A leucine on a short helix marks the middle of the site we are looking at, with an acidic loop to one side and a tail rich in hydrophobic residues to the other. The target is a DUF2283 domain-containing protein from Chthonomonadetes, and the binder is a nanobody. All the structures and binding effects here come from computation, not from the bench.

Here is the target: MPSFELRYDEDNDVLEVTFASPDERLARSFALNDHIFLYADPSFNILAGMAFYNYSSLLLVSETELTELAGLSEAQRQACLNLLLDRPASLFFDLTDPDQLIARVIAPDLEPLVLSSYP

And here is the starting nanobody: QVQLQESGGGLVQAGGSLRLSCAASGSISGTILMGWYRQAPGKEREFVAAITRGGSTAYADSVKGRFTISRDNAKNTVYLQMNSLKPEDTAVYYCAVLEFQDGFKYYWGQGTQVTVSS

Structure prediction before any mutation:
Amino acid sequence: MPSFELRYDEDNDVLEVTFASPDERLARSFALNDHIFLYADPSFNILAGMAFYNYSSLLLVSETELTELAGLSEAQRQACLNLLLDRPASLFFDLTDPDQLIARVIAPDLEPLVLSSYP
Amino acid sequence: QVQLQESGGGLVQAGGSLRLSCAASGSISGTILMGWYRQAPGKEREFVAAITRGGSTAYADSVKGRFTISRDNAKNTVYLQMNSLKPEDTAVYYCAVLEFQDGFKYYWGQGTQVTVSS
Repeated sequence: MPSFELRYDEDNDVLEVTFASPDERLARSFALNDHIFLYADPSFNILAGMAFYNYSSLLLVSETELTELAGLSEAQRQACLNLLLDRPASLFFDLTDPDQLIARVIAPDLEPLVLSSYP
Repeated sequence: QVQLQESGGGLVQAGGSLRLSCAASGSISGTILMGWYRQAPGKEREFVAAITRGGSTAYADSVKGRFTISRDNAKNTVYLQMNSLKPEDTAVYYCAVLEFQDGFKYYWGQGTQVTVSS
């Protein structure tokens, strides 16, 4: 049962997601790229939150590259990808090509938008 | 909560221009995107253009170079300047807004008819 809190800062175009009751002492910030951040334990077992900078712009593109995952060990990269494939992350984020580290940022709580950047 | 009113549609000859407007009113807060979609008879609704509060834009390939989306932040209004119109642009044009309030909220206008004669 996902329980989460959403906050959108309209002036700075930031979506922040906090998931219920994580052990915050273990969570750390990990960049997926310049705009998308995870809040998770170092082993990528528990997702405590996410942040999306320039969120409206992220929604306009069909693909975004998760450049920072390329620098992880193979084991850590796979653990992170597994975390991103499931809820709650998959509510905000669609791994469209995990082998190439490509994803699409989405808005949750609806069918895919006609605004989605499907070419 | 949010009401969208389109205007500016009409009948125009191929090669002509029209400017659509969409005024948003009501409890406006947390706007993420504003944009335009269109639906021709017998076809599915398709994306035309969208704009962020910061001015970033996206366009469908079929309208790039001919259509320009813009917004007036003070009036909560989005515009679609349509140049070099073709009969294929004939459709009902809908304004749409994605907002965040107590969650994601999608609002649609009633539509305005654009008819391009050859």

We number sequentially along each chain, with no antibody scheme. That central leucine is the target's Leu60, touched by the binder's Leu33, Thr52 and Ala58. The binder's Gly30 and Thr31 hydrogen-bond through the backbone to target Glu10, and its Arg53 forms salt bridges with Glu10 and Asp11. In CDR3, Phe100 and Phe104 cover hydrophobic strand residues, while Tyr106 meets the target's tail. Every substitution is in the binder, and each trial is built on and compared with the best design so far.

Trial 1 combines Ala50Asn in CDR2 with Phe100Tyr in CDR3, and predicted affinity decreases sharply. Ala50 grazes target Leu60, and Phe100 lies against target Leu6, Arg7 and Tyr8. Both replacements bring polar groups to largely greasy surfaces, which may be the cost, but the variant has no reliable pose to inspect.

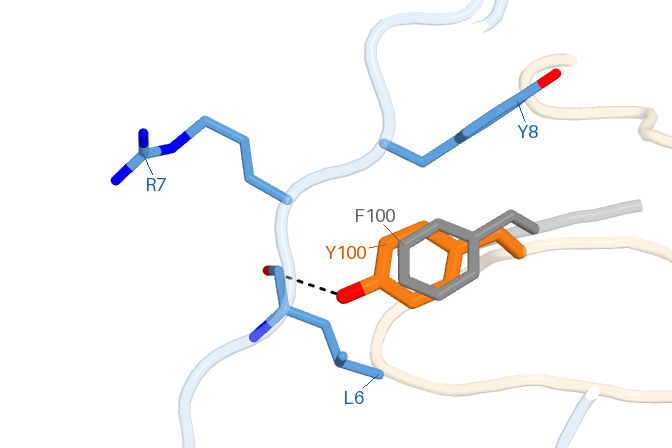
Phe100Tyr beside target Leu6, Arg7 and Tyr8, with the old side chain gray, the new one orange and target residues blue. These views use one predicted model apiece and draw its polar contacts as dashes; the text goes by what most predictions agree on, which may be fewer bonds.

Trial 2, Ser56Gln in CDR2, is predicted to be tolerated. The serine only brushes target Ser57 and Leu60, whereas glutamine rests on both and hydrogen-bonds to Ser57. The bond from binder Thr31 to Glu10 disappears, however, and we keep the starting design.

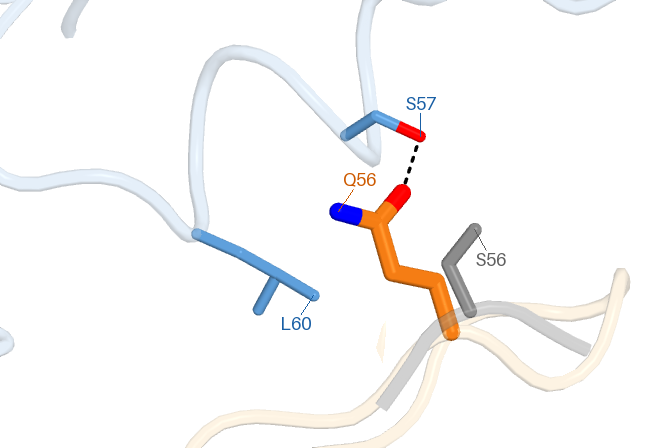
Ser56Gln with target Ser57 and Leu60.

Trial 3 pairs Ser56Thr with Ala58Leu, both in CDR2, and underperforms in silico. Threonine stays as peripheral as serine, and leucine contacts target Leu60 as alanine does. The Thr31 bond goes again, but that cost nothing overall in trial 2, so the contacts leave this decline unexplained.

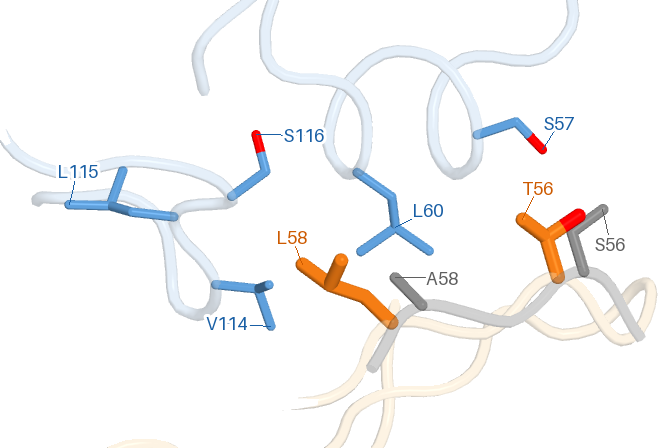
Ser56Thr and Ala58Leu with target Ser57, Leu60, Val114, Leu115 and Ser116.

With Ala58Gly alone in trial 4, predicted affinity is essentially unchanged. Removing the methyl group leaves only a faint touch on target Leu60, suggesting that this small contact contributes little.

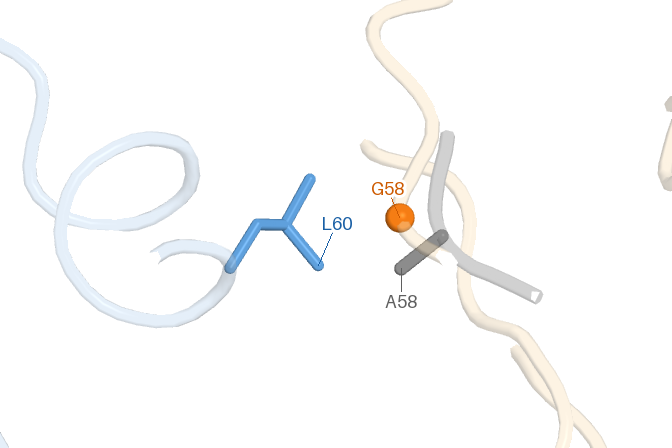
Ala58Gly next to target Leu60.

Trial 5 brings Thr31Ile in CDR1 together with Ser56Arg, and the calculation is indifferent. Isoleucine gives up the backbone bond to target Glu10, arginine leans on target Ser57, and binder Ile32 loses contact with Tyr55. Position 56 apparently has room for a long side chain.

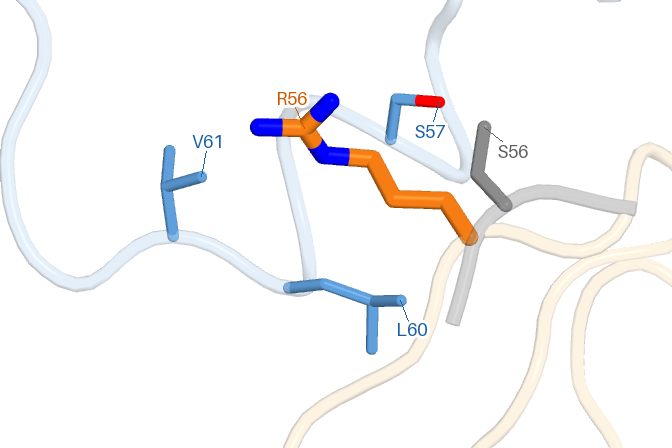
Ser56Arg with target Ser57, Leu60 and Val61.

In trial 6, Leu98Phe and Tyr106Glu, both in CDR3, are predicted to be damaging. Leu98 sits loosely near target Leu59, Ala107 and Leu113, and Tyr106 rests on Leu110 and Leu113. A carboxylate is a poor partner for leucines, but with two changes and no dependable pose, that explanation is a guess.

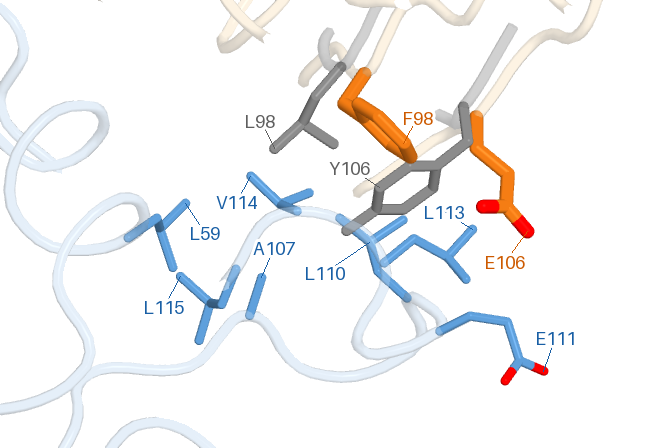
Leu98Phe and Tyr106Glu with target Leu59, Ala107, Leu110 and Leu113.

Trial 7, Ala50Lys with Leu98Tyr, is disfavored by the calculation. Tyrosine now reaches target Ala107 and Pro108 and hydrogen-bonds to the Pro108 backbone. Lysine contacts Leu60 and bonds to the Leu59 backbone, but brings its charge near target Arg104. The binder shifts, losing the Thr31 bond, the Leu33 contact with Leu60 and the Arg53 bridge to Asp11. The new contacts seem not to repay the disturbance.

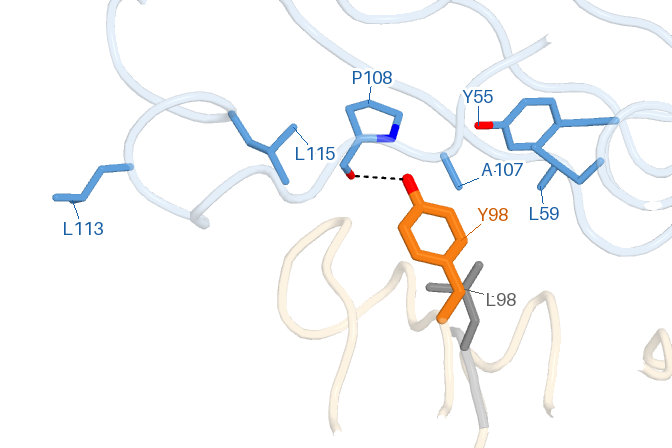
Leu98Tyr with target Tyr55, Leu59, Ala107 and Pro108.

Trial 8 makes Ile32Leu in CDR1, Arg53His in CDR2 and Leu98Ile, and predicted affinity decreases. Leu32 keeps target Tyr8 and Tyr55 but lets go of target Ser56, and Ile98 merely skims Val114. Histidine, shorter than arginine and mostly uncharged, still touches Glu10 but forms neither salt bridge, which is the likeliest cost.

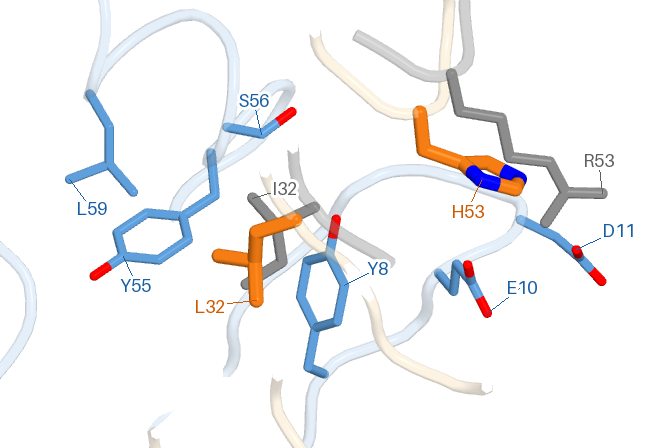
Ile32Leu and Arg53His with target Tyr8, Glu10, Asp11, Tyr55 and Ser56.

The pair in trial 9, Ile32Leu and Ala58Arg, performs in silico about as well as the start. Leu32 again holds both target tyrosines, and Arg58 takes over alanine's contact with Leu60. Losing the Thr31 bond and the Phe100 contact with target Arg7 has no evident net cost.

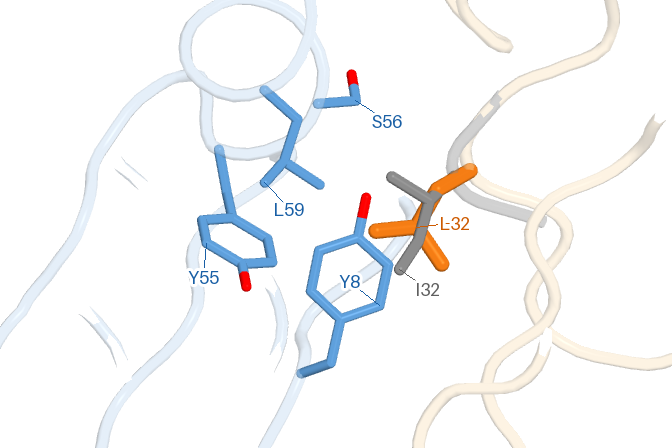
Ile32Leu with target Tyr8, Tyr55, Ser56 and Leu59.

Trial 10 introduces Arg53Lys and Ser56Val, and predicted affinity increases. Lysine preserves the salt bridges to target Glu10 and Asp11, as a flexible cation can, while valine remains at the fringe of Ser57 and Leu60. These unchanged contacts do not explain the gain. We carry both substitutions forward in the new best design so far.

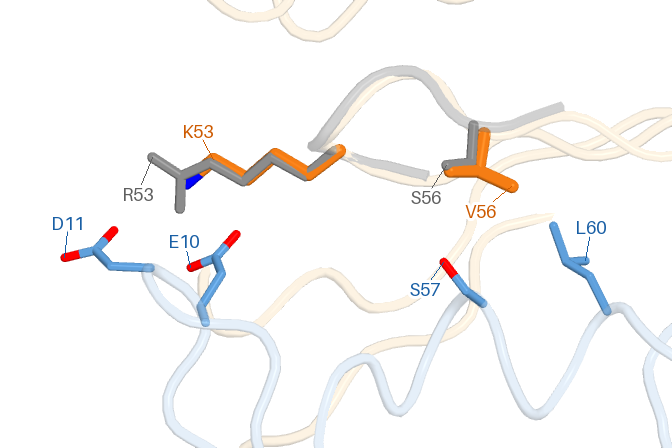
Arg53Lys and Ser56Val with target Glu10, Asp11, Ser57 and Leu60.

Leu98Ile, on its own in trial 11, is predicted to be tolerated. A glancing contact with target Leu59 gives way to no consistent contact at all, so the leucine probably adds little directly. We leave it in place.

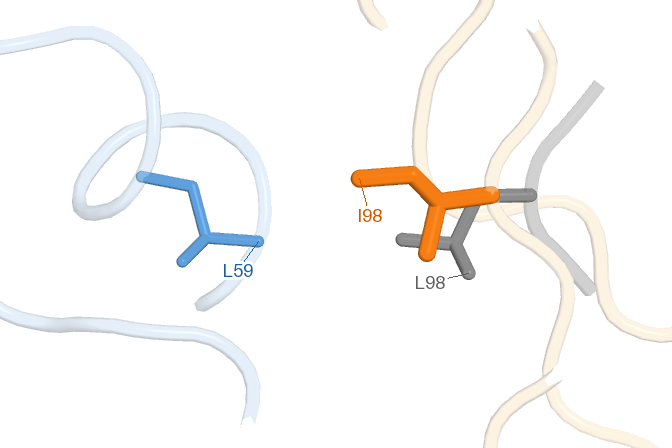
Leu98Ile near target Leu59.

Trial 12 couples Leu33Trp in CDR1 with Lys53Gln and is strongly disfavored by the calculation. Leu33 fits against target Ser56, Leu59 and Leu60, where tryptophan may be too bulky, and glutamine removes the charge facing Glu10 and Asp11. No trustworthy pose emerges, and either change could be responsible.

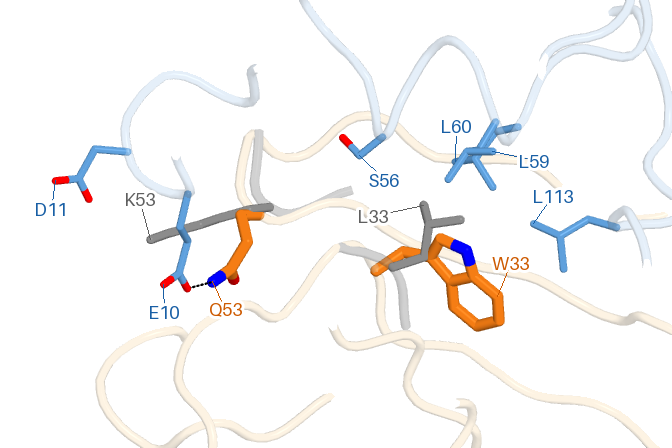
Leu33Trp and Lys53Gln with target Glu10, Asp11, Ser56, Leu59 and Leu60.

For trial 13 we have Ala58Leu and Leu98Ile, which underperform badly in silico. Leu58 still meets target Leu60 and Ile98 now reaches Leu113, but the whole binder moves. Since Leu98Ile alone is neutral, suspicion falls on Leu58 or the combination. Size cannot be the whole story, because arginine at 58 is accommodated in trial 9.

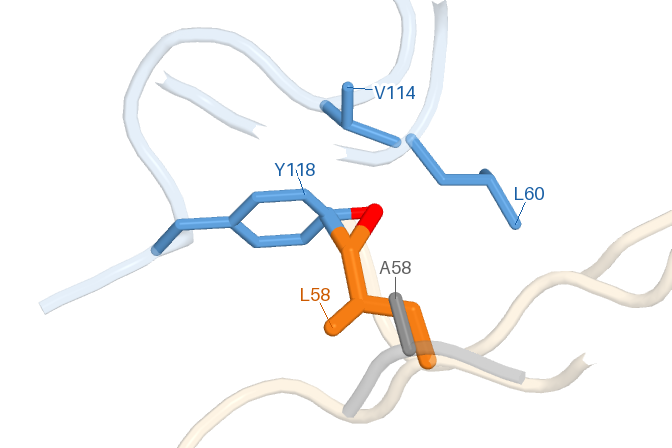
Ala58Leu with target Leu60, Val114 and Tyr118.

Trial 14, Ser29Leu in CDR1 with Val56Pro, is predicted to be damaging. Position 29 stays marginal to target Glu10, and position 56 to Ser57 and Leu60, while the Thr31 bond is lost. Proline may strain CDR2, though the contacts offer no clear answer.

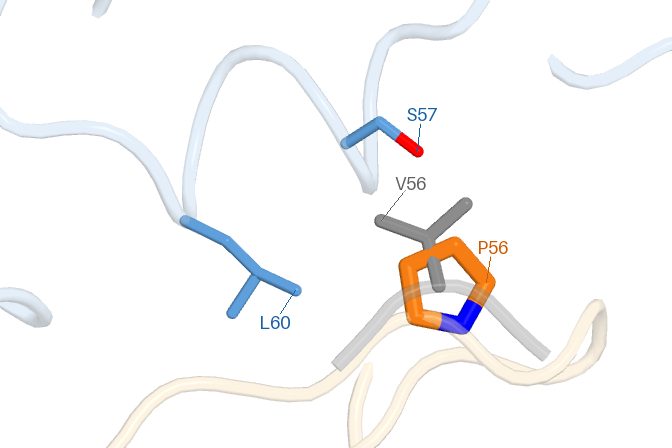
Val56Pro with target Ser57 and Leu60.

Trial 15 is Tyr106Leu alone, and it is favored by the calculation. Both side chains contact target Leu113, so the explanation is not a new partner. Perhaps a compact aliphatic group nests better against the leucine-rich tail. Leu106 joins the best design so far.

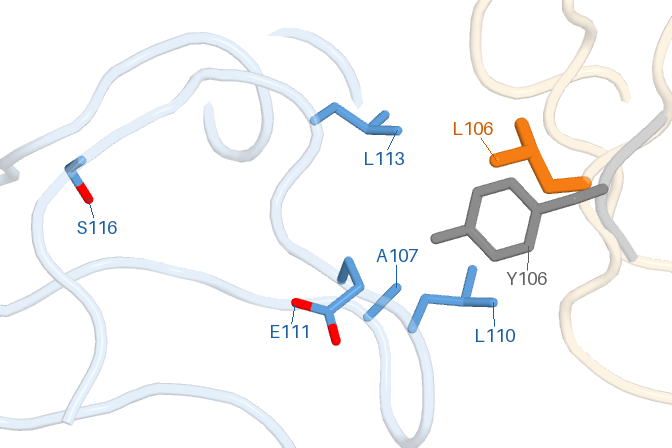
Tyr106Leu with target Ala107, Leu110, Glu111, Leu113 and Ser116.

Trial 16 makes Gly30Asp in CDR1, Val56Ala and Leu106Ser, and predicted affinity decreases steeply. Aspartate trades a backbone bond to target Glu10 for a like charge beside it. Serine abandons Leu113 and only grazes Leu110, while Ala56 stays peripheral. Binder Tyr37 gains a bond to the Pro112 backbone and Leu98 reaches Leu110, but repulsion and lost hydrophobic contact plausibly outweigh them.

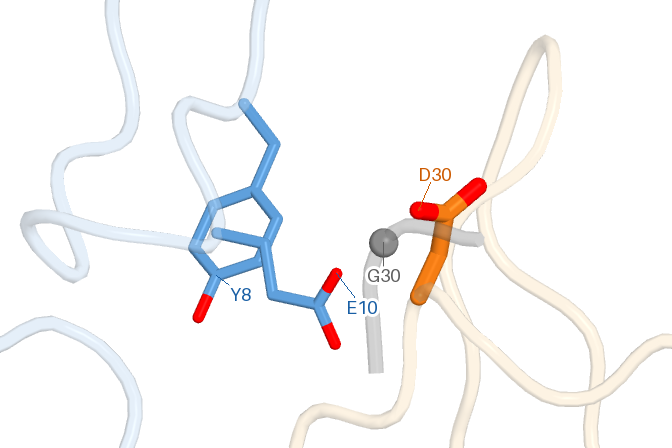
Gly30Asp with target Tyr8 and Glu10.

In trial 17, Ala50Ile and Phe100Arg are predicted to be severely damaging. Isoleucine adds branched bulk beside target Leu60, and arginine replaces the ring lying on Leu6 and Tyr8 with a charge. There is no credible pose, and as in trial 1, positions 50 and 100 change together, so we cannot separate them.

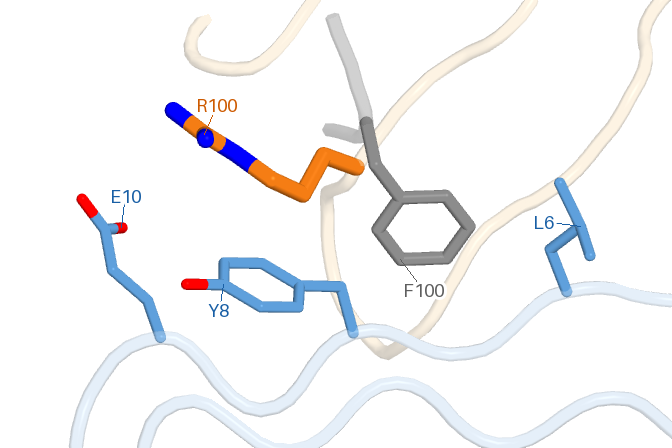
Phe100Arg with target Leu6, Tyr8 and Glu10.

Trial 18, Ile32Leu with Leu33Val, outperforms the best design so far in silico. Leu32 retains target Tyr8, Tyr55 and Ser56, while Val33 keeps Leu60 and exchanges Ser56 and Leu59 for Leu113. The framework also engages the tail: binder Tyr37 contacts Tyr118, Glu44 hydrogen-bonds to Ser117, and Arg45 pairs backbone to backbone with Tyr118. The Thr31 bond and the Lys53 bridge to Asp11 are lost. The smaller valine may let the tail settle closer, though it is never tried alone. Both substitutions are kept.

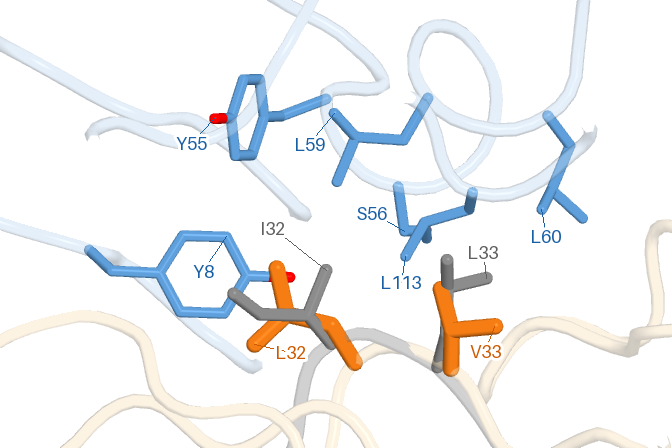
Ile32Leu and Leu33Val with target Tyr8, Tyr55, Ser56, Leu59, Leu60 and Leu113.

Trial 19 combines Thr31Ile, Ala50Leu and, in CDR3, Glu99Gln, and is predicted to be advantageous. Position 31 only brushes target Glu10 before and after, and position 99 has no stable target contact either way. Leu50 extends alanine's contact with Leu60 to include Leu113, bridging helix and tail. That is the most visible explanation, though not an isolated one, and all three are carried forward.

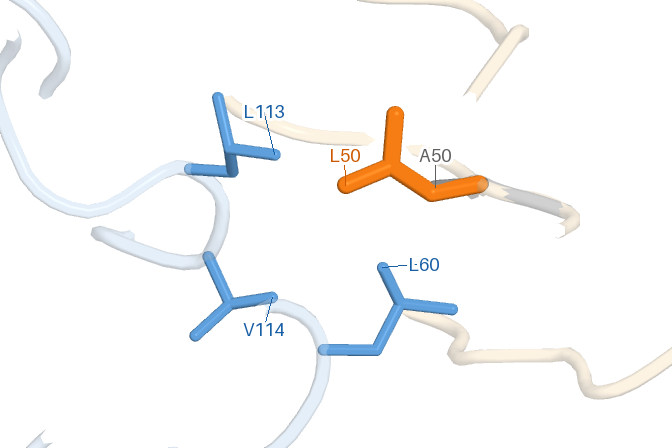
Ala50Leu with target Leu60, Leu113 and Val114.

This gives the best design overall, with a confidently modelled interface and predicted binding far better than the start. It carries Thr31Ile, Ile32Leu, Leu33Val, Ala50Leu, Arg53Lys, Ser56Val, Glu99Gln and Tyr106Leu.

Its sequence is: QVQLQESGGGLVQAGGSLRLSCAASGSISGILVMGWYRQAPGKEREFVALITKGGVTAYADSVKGRFTISRDNAKNTVYLQMNSLKPEDTAVYYCAVLQFQDGFKLYWGQGTQVTVSS

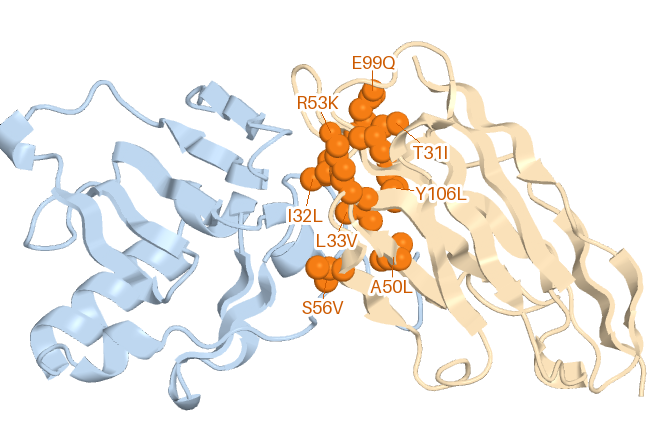
The whole final complex, target in pale blue and binder in pale orange, with side chains that differ from the start as orange spheres.

So what does this target want? The predictions favor moderate aliphatic side chains around its Leu60 and Leu113, supplied by the binder's Val33, Leu50 and Leu106. They favor keeping Leu32 against target Tyr8 and Tyr55, Phe100 on Leu6 and Tyr8, and the untested Phe104 against Leu6, Leu15, Tyr55, Ala107 and Pro108. Facing Glu10, they favor glycine at 30 and a positive charge at 53. The binder's Tyr37, residues 44 to 47 and Trp108 hold the end of the tail, while positions 31 and 56 accept some variety.

The warnings all come from combined substitutions, so they are less certain. The predictions argue against an acid at 30, losing the charge at 53, tryptophan at 33, proline at 56, leucine at 58, aromatics at 98, and small polar or acidic residues at 106. They also discourage asparagine, lysine or isoleucine at 50, and tyrosine or arginine at 100. Above all, they favor a close hydrophobic fit to the helix and tail, with a cation kept beside the acidic loop.